Q: The target is the putative HTH-type transcriptional regulator YbaQ: MTAYIPPKHPGAILLEKFLIPLGITQLVLSKDVNIPLRRINEICRGKRSMTPETAFRLAIYFQMSPEVWLVMQHRYELELIKQKDAVRLKREVRPFSGVIGDIAACYQ

The starting nanobody, numbered sequentially, is: QVQLQESGGGLVQPGGSLRLSCTASESIRGIFMMGWYRQISGKERELVARIMLRFGRTDYSDSVKGRFTITRDNTKNTVYLQMNSLKRGDTAVYYCNALVFSDGDFDWIWGQGTQVTVSS

This is the structural model for those sequences.
């Protein structure tokens, strides 16, 4: 079995790099961004995706670009696909035949 | 390698002033916030001040509000902490830190610290 490196969920980043170091409880965050506490908890535990609306609310709260949260969510989802489904998907999809040698560009 | 360089610490009398500087290495990209924490001997490191670099919002601990001001130099990777009306209780090692976005993740980085001593 090849060593598995779990991808980092944006909710774990929110909890570990923002909430804990800044001293913000999930309850305070829930009240300040007007998202139910259960939903905040599920995001922080990696059980719920970071949606565009949640990303926008967090961006207002932390004064940052909302796209940062969405980039982290998409990277998380793509890494899951790479680890779980890449072999199957590579078998199911036939590359464009006109540029067979161009696969290296996809690995950037 | 030194990623954050603090300067400006020293010995000062009560009621005096000091200005701390923290310069981030030019190799550091994606700085979202910078701040100052302090560690009073025998205590946990505590927030002093921080600034969100995109929009300039600042936060201060209650113990320094009205006496300390954090600012940034938009032309340099530098933040300053102006410390006025210093008290003996402000004696601590002052650490600069930064929250940095790189490679799809956020990381806190810390300077090595600069000593501030308020003593007659």
């Amino acid at each position: 079995m090849t060593a598995y490196i779990p991808p980092k969920h944006p909710g774990a980043i929110l909890l570990e790099k923002f909430l804990i170091p800044l001293g913000i409880t999930q309850l305070v965050l829930s009240k300040d961004v007007n998202i139910p506490l259960r939903r905040i908890n599920e995001i922080c535990r990696g059980k719920r995706s970071m949606t565009p609306e949640t990303a926008f609310r967090l961006a207002i709260y932390f004064q940052m670009s909302p796209e940062v949260w969405l980039v982290m969510q998409h990277r998380y989802e793509l890494e899951l696909i790479k680890q779980k489904d890449a072999v199957r998907l590579k078998r199911e999809v036939r590359p464009f035949s006109g540029v067979i040698g161009d696969i290296a560009a996809c690995y950037q | 390698q030194v990623q954050l360089q603090e300067s400006g610490g020293g010995l000062v009398q009560p009621g005096g002033s000091l200005r701390l500087s923290c310069t981030a290495s030019e190799s550091i990209r994606g700085i979202f916030m910078m701040g100052w924490y302090r560690q009073i001997s025998g205590k946990e490191r505590e927030l002093v001040a921080r600034i969100m670099l995109r929009f300039g919002r600042t936060d201060y601990s209650d113990s320094v509000k009205g006496r300390f001001t954090i600012t940034r130099d938009n032309t340099k990777n530098t933040v300053y902490l102006q410390m006025n009306s210093l008290k003996r209780g402000d004696t601590a090692v002052y650490y600069c830190n930064a929250l940095v976005f790189s490679d799809g993740d956020f990381d806190w980085i810390w300077g090595q610290g600069t000593q501030v001593t308020v003593s007659s």

A: All structures and outcomes here are computed predictions, with nothing measured in a lab.

Q: Is R57Y predicted to make the binder stick better?

A: No, predicted binding stays roughly where it was. In the binder's CDR2, tyrosine rests against target Q63 as arginine did, and binder M52 also settles against Q63. The positive charge seems dispensable.

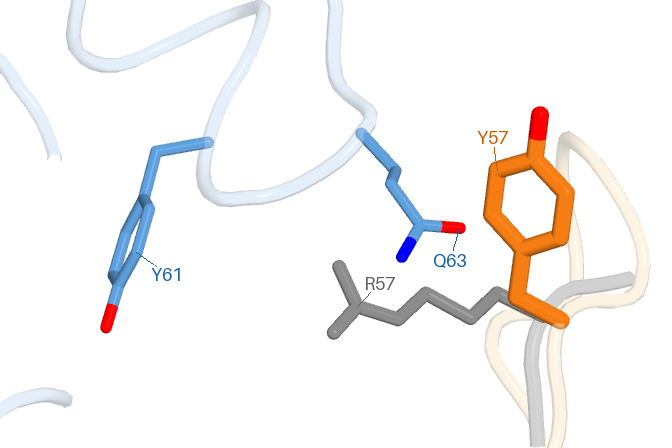
R57Y beside target Y61 and Q63, with the old side chain gray, the new one orange and target residues blue. In every panel, a dashed line is a polar contact in that particular model; some don't hold up in repeat predictions, and the text doesn't count them.

Q: What's the verdict on F101P+D105W+F106Y?

A: Unfavorable: predicted binding is far weaker, with no reliable placement. In the incumbent's CDR3, F101 covers target V68 and M72, D105 forms salt bridges with target K8 and K17, and F106 nestles among target I13, K17, F18, M64, V68 and M72. Greasy packing and charge pairing change together, so blame cannot be assigned.

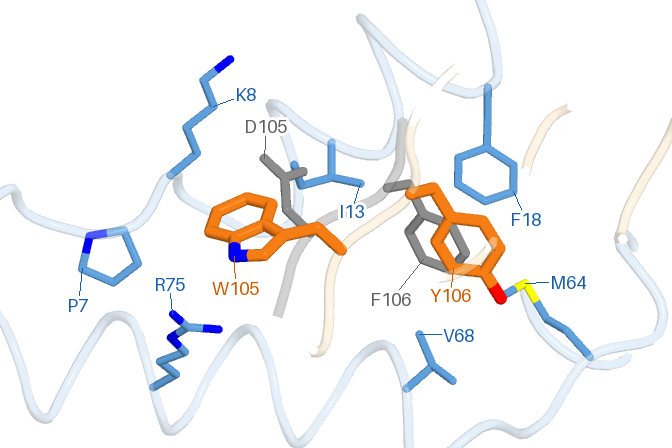
F106Y and D105W with target K8, I13, F18, M64, V68 and R75.

Q: Would F55H+R57L+D107N likely compromise the binder's hold?

A: Yes, the modelled hold weakens. Both CDR2 replacements still lie against target Q63. In CDR3, the salt bridge from position 107 to target K17 becomes a hydrogen bond, and D105 loses touch with target I13. No single cause is isolated.

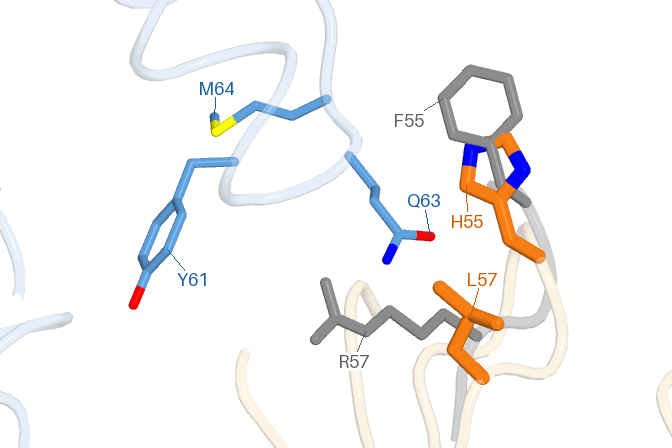
F55H and R57L near target Y61, Q63 and M64.

Q: Does F106D sacrifice binding strength?

A: Yes, predicted strength falls sharply, and no dependable pose emerges. Phenylalanine fills a largely hydrophobic target pocket while its backbone hydrogen-bonds to target K17. Aspartate probably underfills that space and puts a charge where water is scarce.

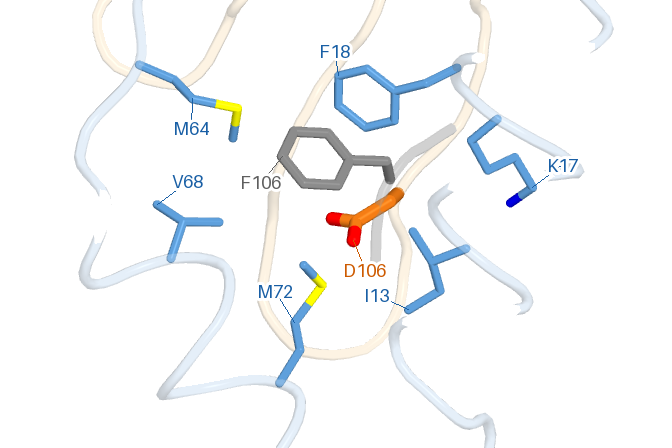
F106D, overlaid on the incumbent's pose, with target I13, K17, F18, M64, V68 and M72.

Q: Claim: R54W+R57P+F106W and the incumbent bind about equally. True or false?

A: False; the mutant is predicted to bind far worse, and its position is uncertain. It replaces R54 against target S65, R57 against target Q63 and the pocket ring. Added bulk or proline's rigid backbone could each be responsible.

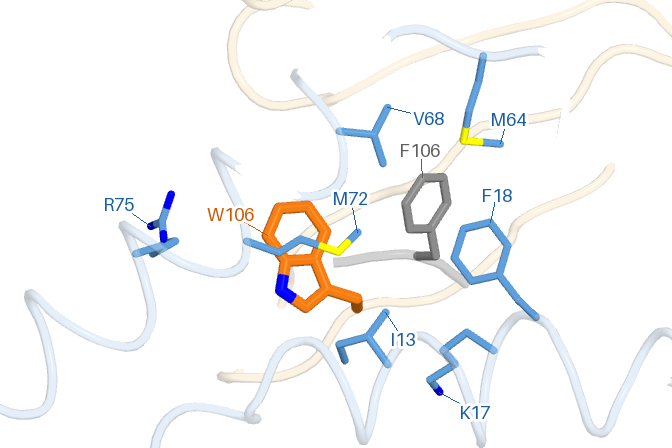
F106W with target I13, K17, F18, M64, V68, M72 and R75.

Q: Might M52K+F55G+R57T be expected to bind more poorly?

A: No, predicted binding is similar. Lysine grazes target F62 and Q63 as methionine did, and also brushes Y61. Positions 55 and 57 now only skim target Q63. Their large side chains appear unnecessary, although opposing effects could be cancelling.

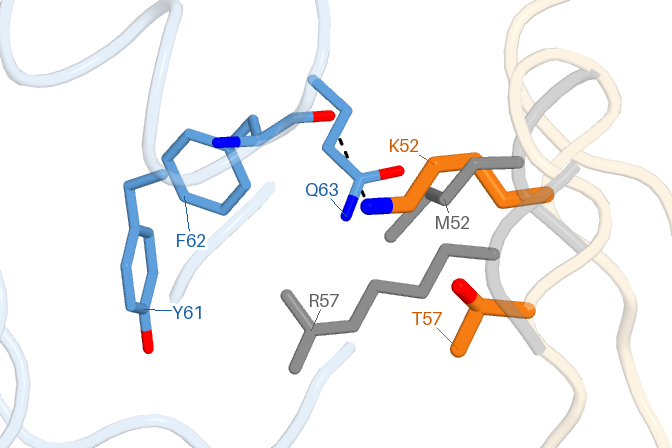
M52K and R57T near target Y61, F62 and Q63.

Q: Should R50K+F55Y+F106R make the binder stick better?

A: No, computed binding is much worse, without a trustworthy pose. R50K and F55Y conservatively alter CDR2 contacts with target L22 and Q63. F106R brings charge to the hydrophobic pocket, making it the likeliest culprit, though it is not isolated.

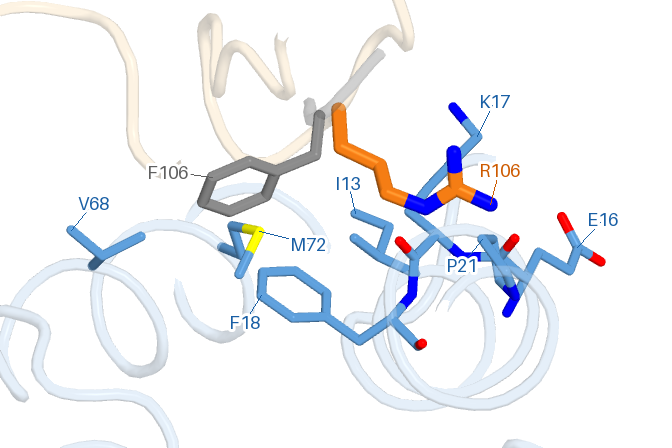
F106R, overlaid on the incumbent's pose, with target I13, K17, F18, V68 and M72.

Q: What's the verdict on F106L?

A: Unfavorable: binding is predicted to be far weaker, and the binder finds no convincing placement. Leucine is hydrophobic, so greasiness alone seems insufficient. The pocket around target I13, F18 and M64 probably needs phenylalanine's reach and flat shape.

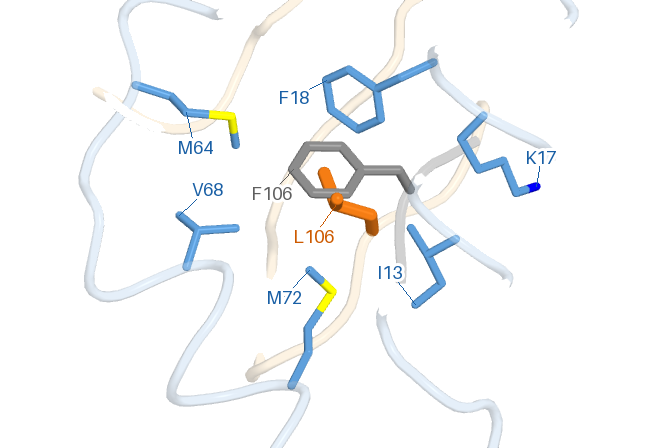
F106L among target I13, K17, F18, M64, V68 and M72.

Q: Would R57Q+F106R+W108Q likely compromise the hold?

A: Yes, severely in the prediction, which leaves the pose unresolved. Besides altering the contact with target Q63 and the pocket, this removes CDR3's W108, which lies across target K17, P21 and L22 and hydrogen-bonds to K17's backbone. Trading both aromatics for polar residues plausibly explains the loss.

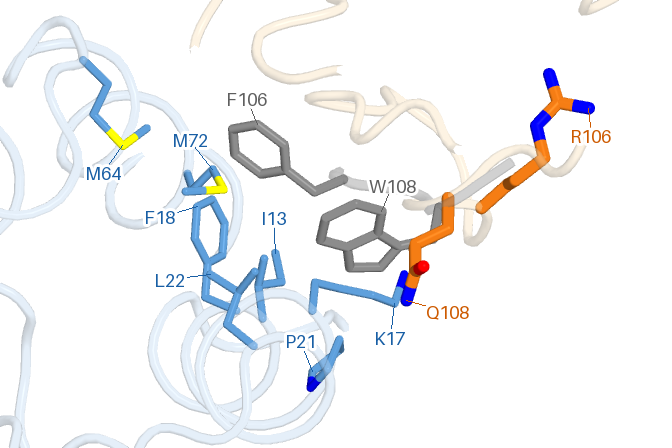
F106R and W108Q, overlaid on the incumbent's pose, with target I13, K17, F18, P21, L22, M64 and M72.

Q: Does R57L alone sacrifice strength?

A: No, predicted strength is preserved. Leucine leans on target Q63 as arginine did. The earlier drop with F55H+R57L+D107N therefore probably involves the other substitutions.

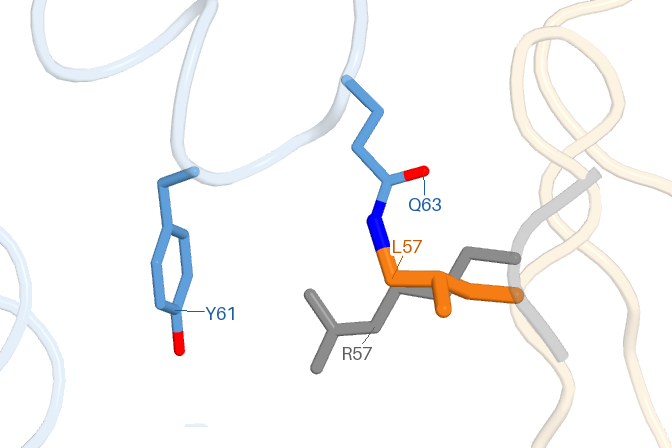
R57L beside target Y61 and Q63.

Q: Claim: F106W alone binds about as well as the incumbent. True or false?

A: False; it is predicted to bind worse, though less drastically than F106L. Tryptophan keeps target I13, K17 and F18 and the backbone hydrogen bond, but loses M64, V68 and M72. Binder R50, F101 and D105 also release target L22, M72 and I13, respectively. The larger ring apparently seats poorly and disturbs its neighbors.

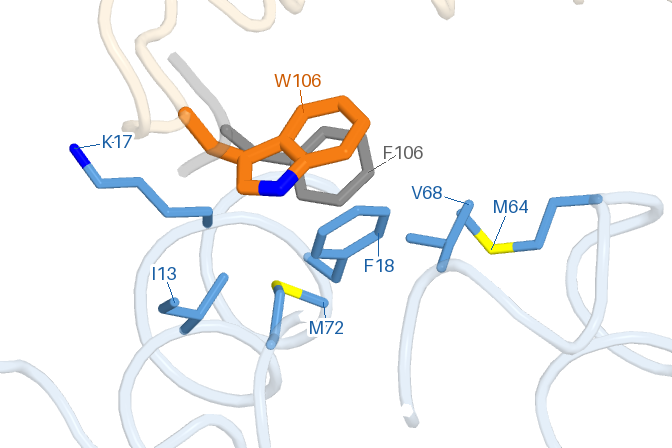
F106W among target I13, K17, F18, M64, V68 and M72.

Q: Might R54W+R57L+D105R be expected to bind more poorly?

A: Yes, far poorer binding is expected, with no credible pose. R57L is tolerated alone, which points to the others. D105R replaces the acidic partner of target K8 and K17 with a like charge, while R54W may crowd target S65.

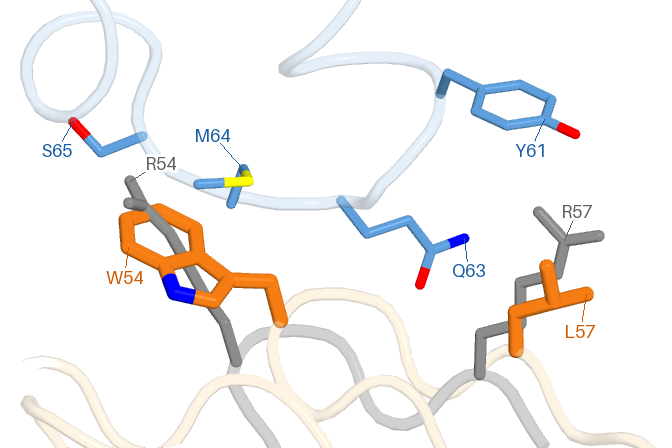
R54W and R57L near target Y61, Q63, M64 and S65.

Q: Is R54I+R57Y+L99F predicted to stick better?

A: No, it is predicted to bind much worse and cannot be placed reliably. R57Y is neutral alone. Phenylalanine may be too bulky where CDR3's L99 meets target F18, or isoleucine may poorly replace R54 beside polar target S65.

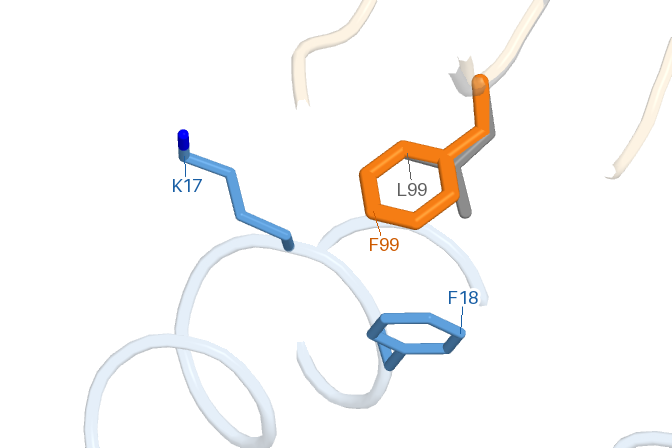
L99F, overlaid on the incumbent's pose, with target K17 and F18.

Q: What's the verdict on D107Y?

A: Indifferent: no real change in predicted binding. The salt bridge to target K17 disappears, and tyrosine finds no lasting partner. That bridge seems expendable, perhaps because binder D105 also pairs with K17.

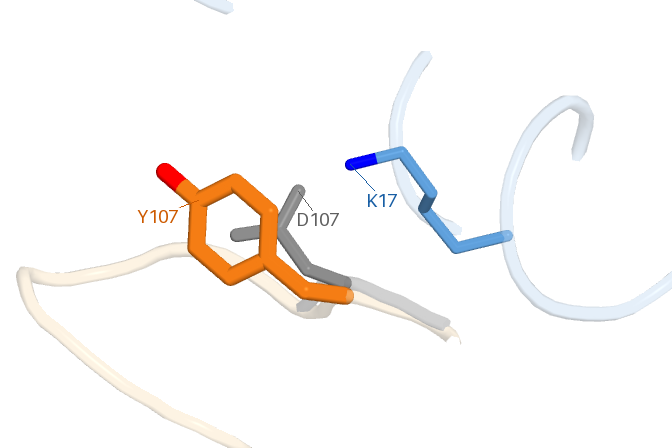
D107Y beside target K17.

Q: Would R57T alone likely compromise the hold?

A: Unlikely; the predicted hold tightens, and this mutant becomes the incumbent. Threonine keeps the packing on target Q63 and adds a hydrogen bond to it, which arginine, tyrosine and leucine lack. Binder M52 now rests on Q63, and binder R54 hydrogen-bonds to target M64's backbone. A short polar side chain seems to suit this loop, a benefit that M52K+F55G may have masked earlier.

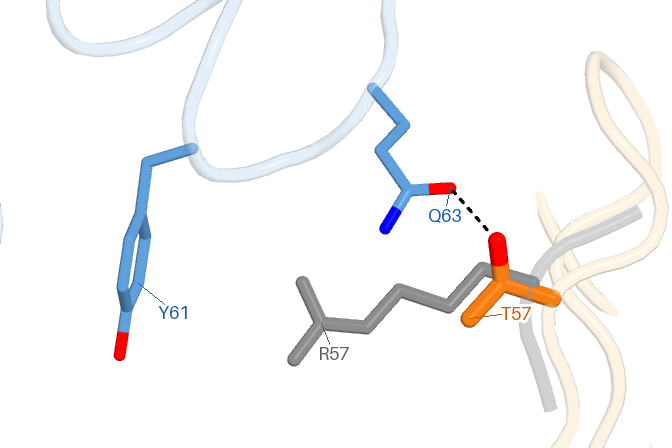
R57T beside target Y61 and Q63.

Q: Does adding F32V sacrifice strength?

A: No, predicted strength improves, making this the incumbent. In CDR1, phenylalanine touches target F18, F62 and M64, whereas valine keeps only M64. Binder R54 loses its hydrogen bond to M64's backbone, and T57 its packing on target Q63. These contacts do not explain the gain.

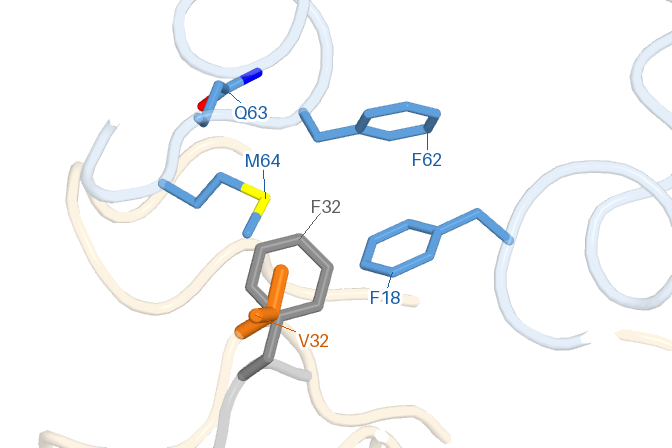
F32V with target F18, F62, Q63 and M64.

Q: Claim: adding L53I+F55G+G104F leaves binding about equal. True or false?

A: False; the mutant is predicted to bind better and is kept. CDR2 position 53 has no persistent target contact before or after, and G55 only brushes target Q63, where F55 packed. In CDR3, G104 grazes target I13, M72 and R75, whereas phenylalanine lies against V71 and R75. Covering that helix surface plausibly helps, but the credit belongs to the combination.

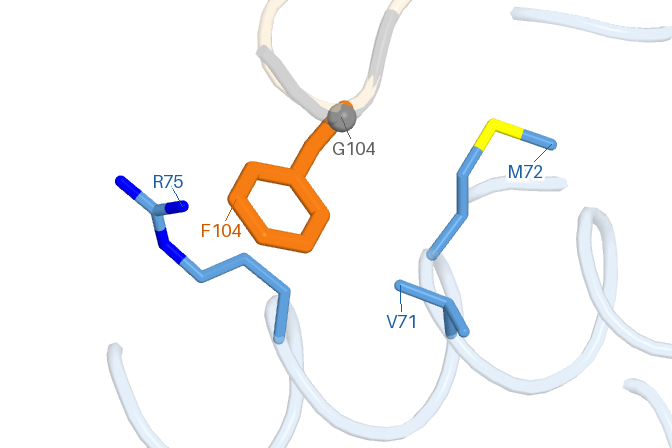
G104F with target V71, M72 and R75.

Q: Which design is best overall?

A: The one carrying F32V+L53I+F55G+R57T+G104F, which has a confidently modelled interface and is predicted to bind far better than the start: QVQLQESGGGLVQPGGSLRLSCTASESIRGIVMMGWYRQISGKERELVARIMIRGGTTDYSDSVKGRFTITRDNTKNTVYLQMNSLKRGDTAVYYCNALVFSDFDFDWIWGQGTQVTVSS

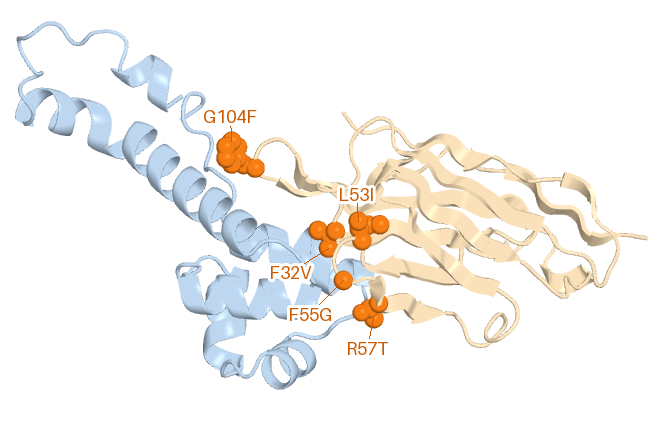
The final complex, with the target pale blue, the binder pale orange and side chains that differ from the start as orange spheres.

Q: What does this target want from a binder?

A: The predictions favor a CDR3 built around phenylalanine at 106, filling the pocket of target I13, K17, F18, M64, V68 and M72. Around it, binder L99, F101, F104 and W108 cover target helix surfaces, and acidic D105 pairs with target K8 and K17, although these are never varied alone. They also favor a small hydrophobic residue at binder 32 against target M64, and threonine at binder 57 to hydrogen-bond with target Q63. The binder's ring at 55 and charge at 107 look optional.

They disfavor replacing F106, even with leucine or tryptophan. With less certainty, since the evidence comes from combinations, they also argue against removing the acid at 105, making 54 hydrophobic, enlarging 99 or giving up the aromatics at 101 and 108.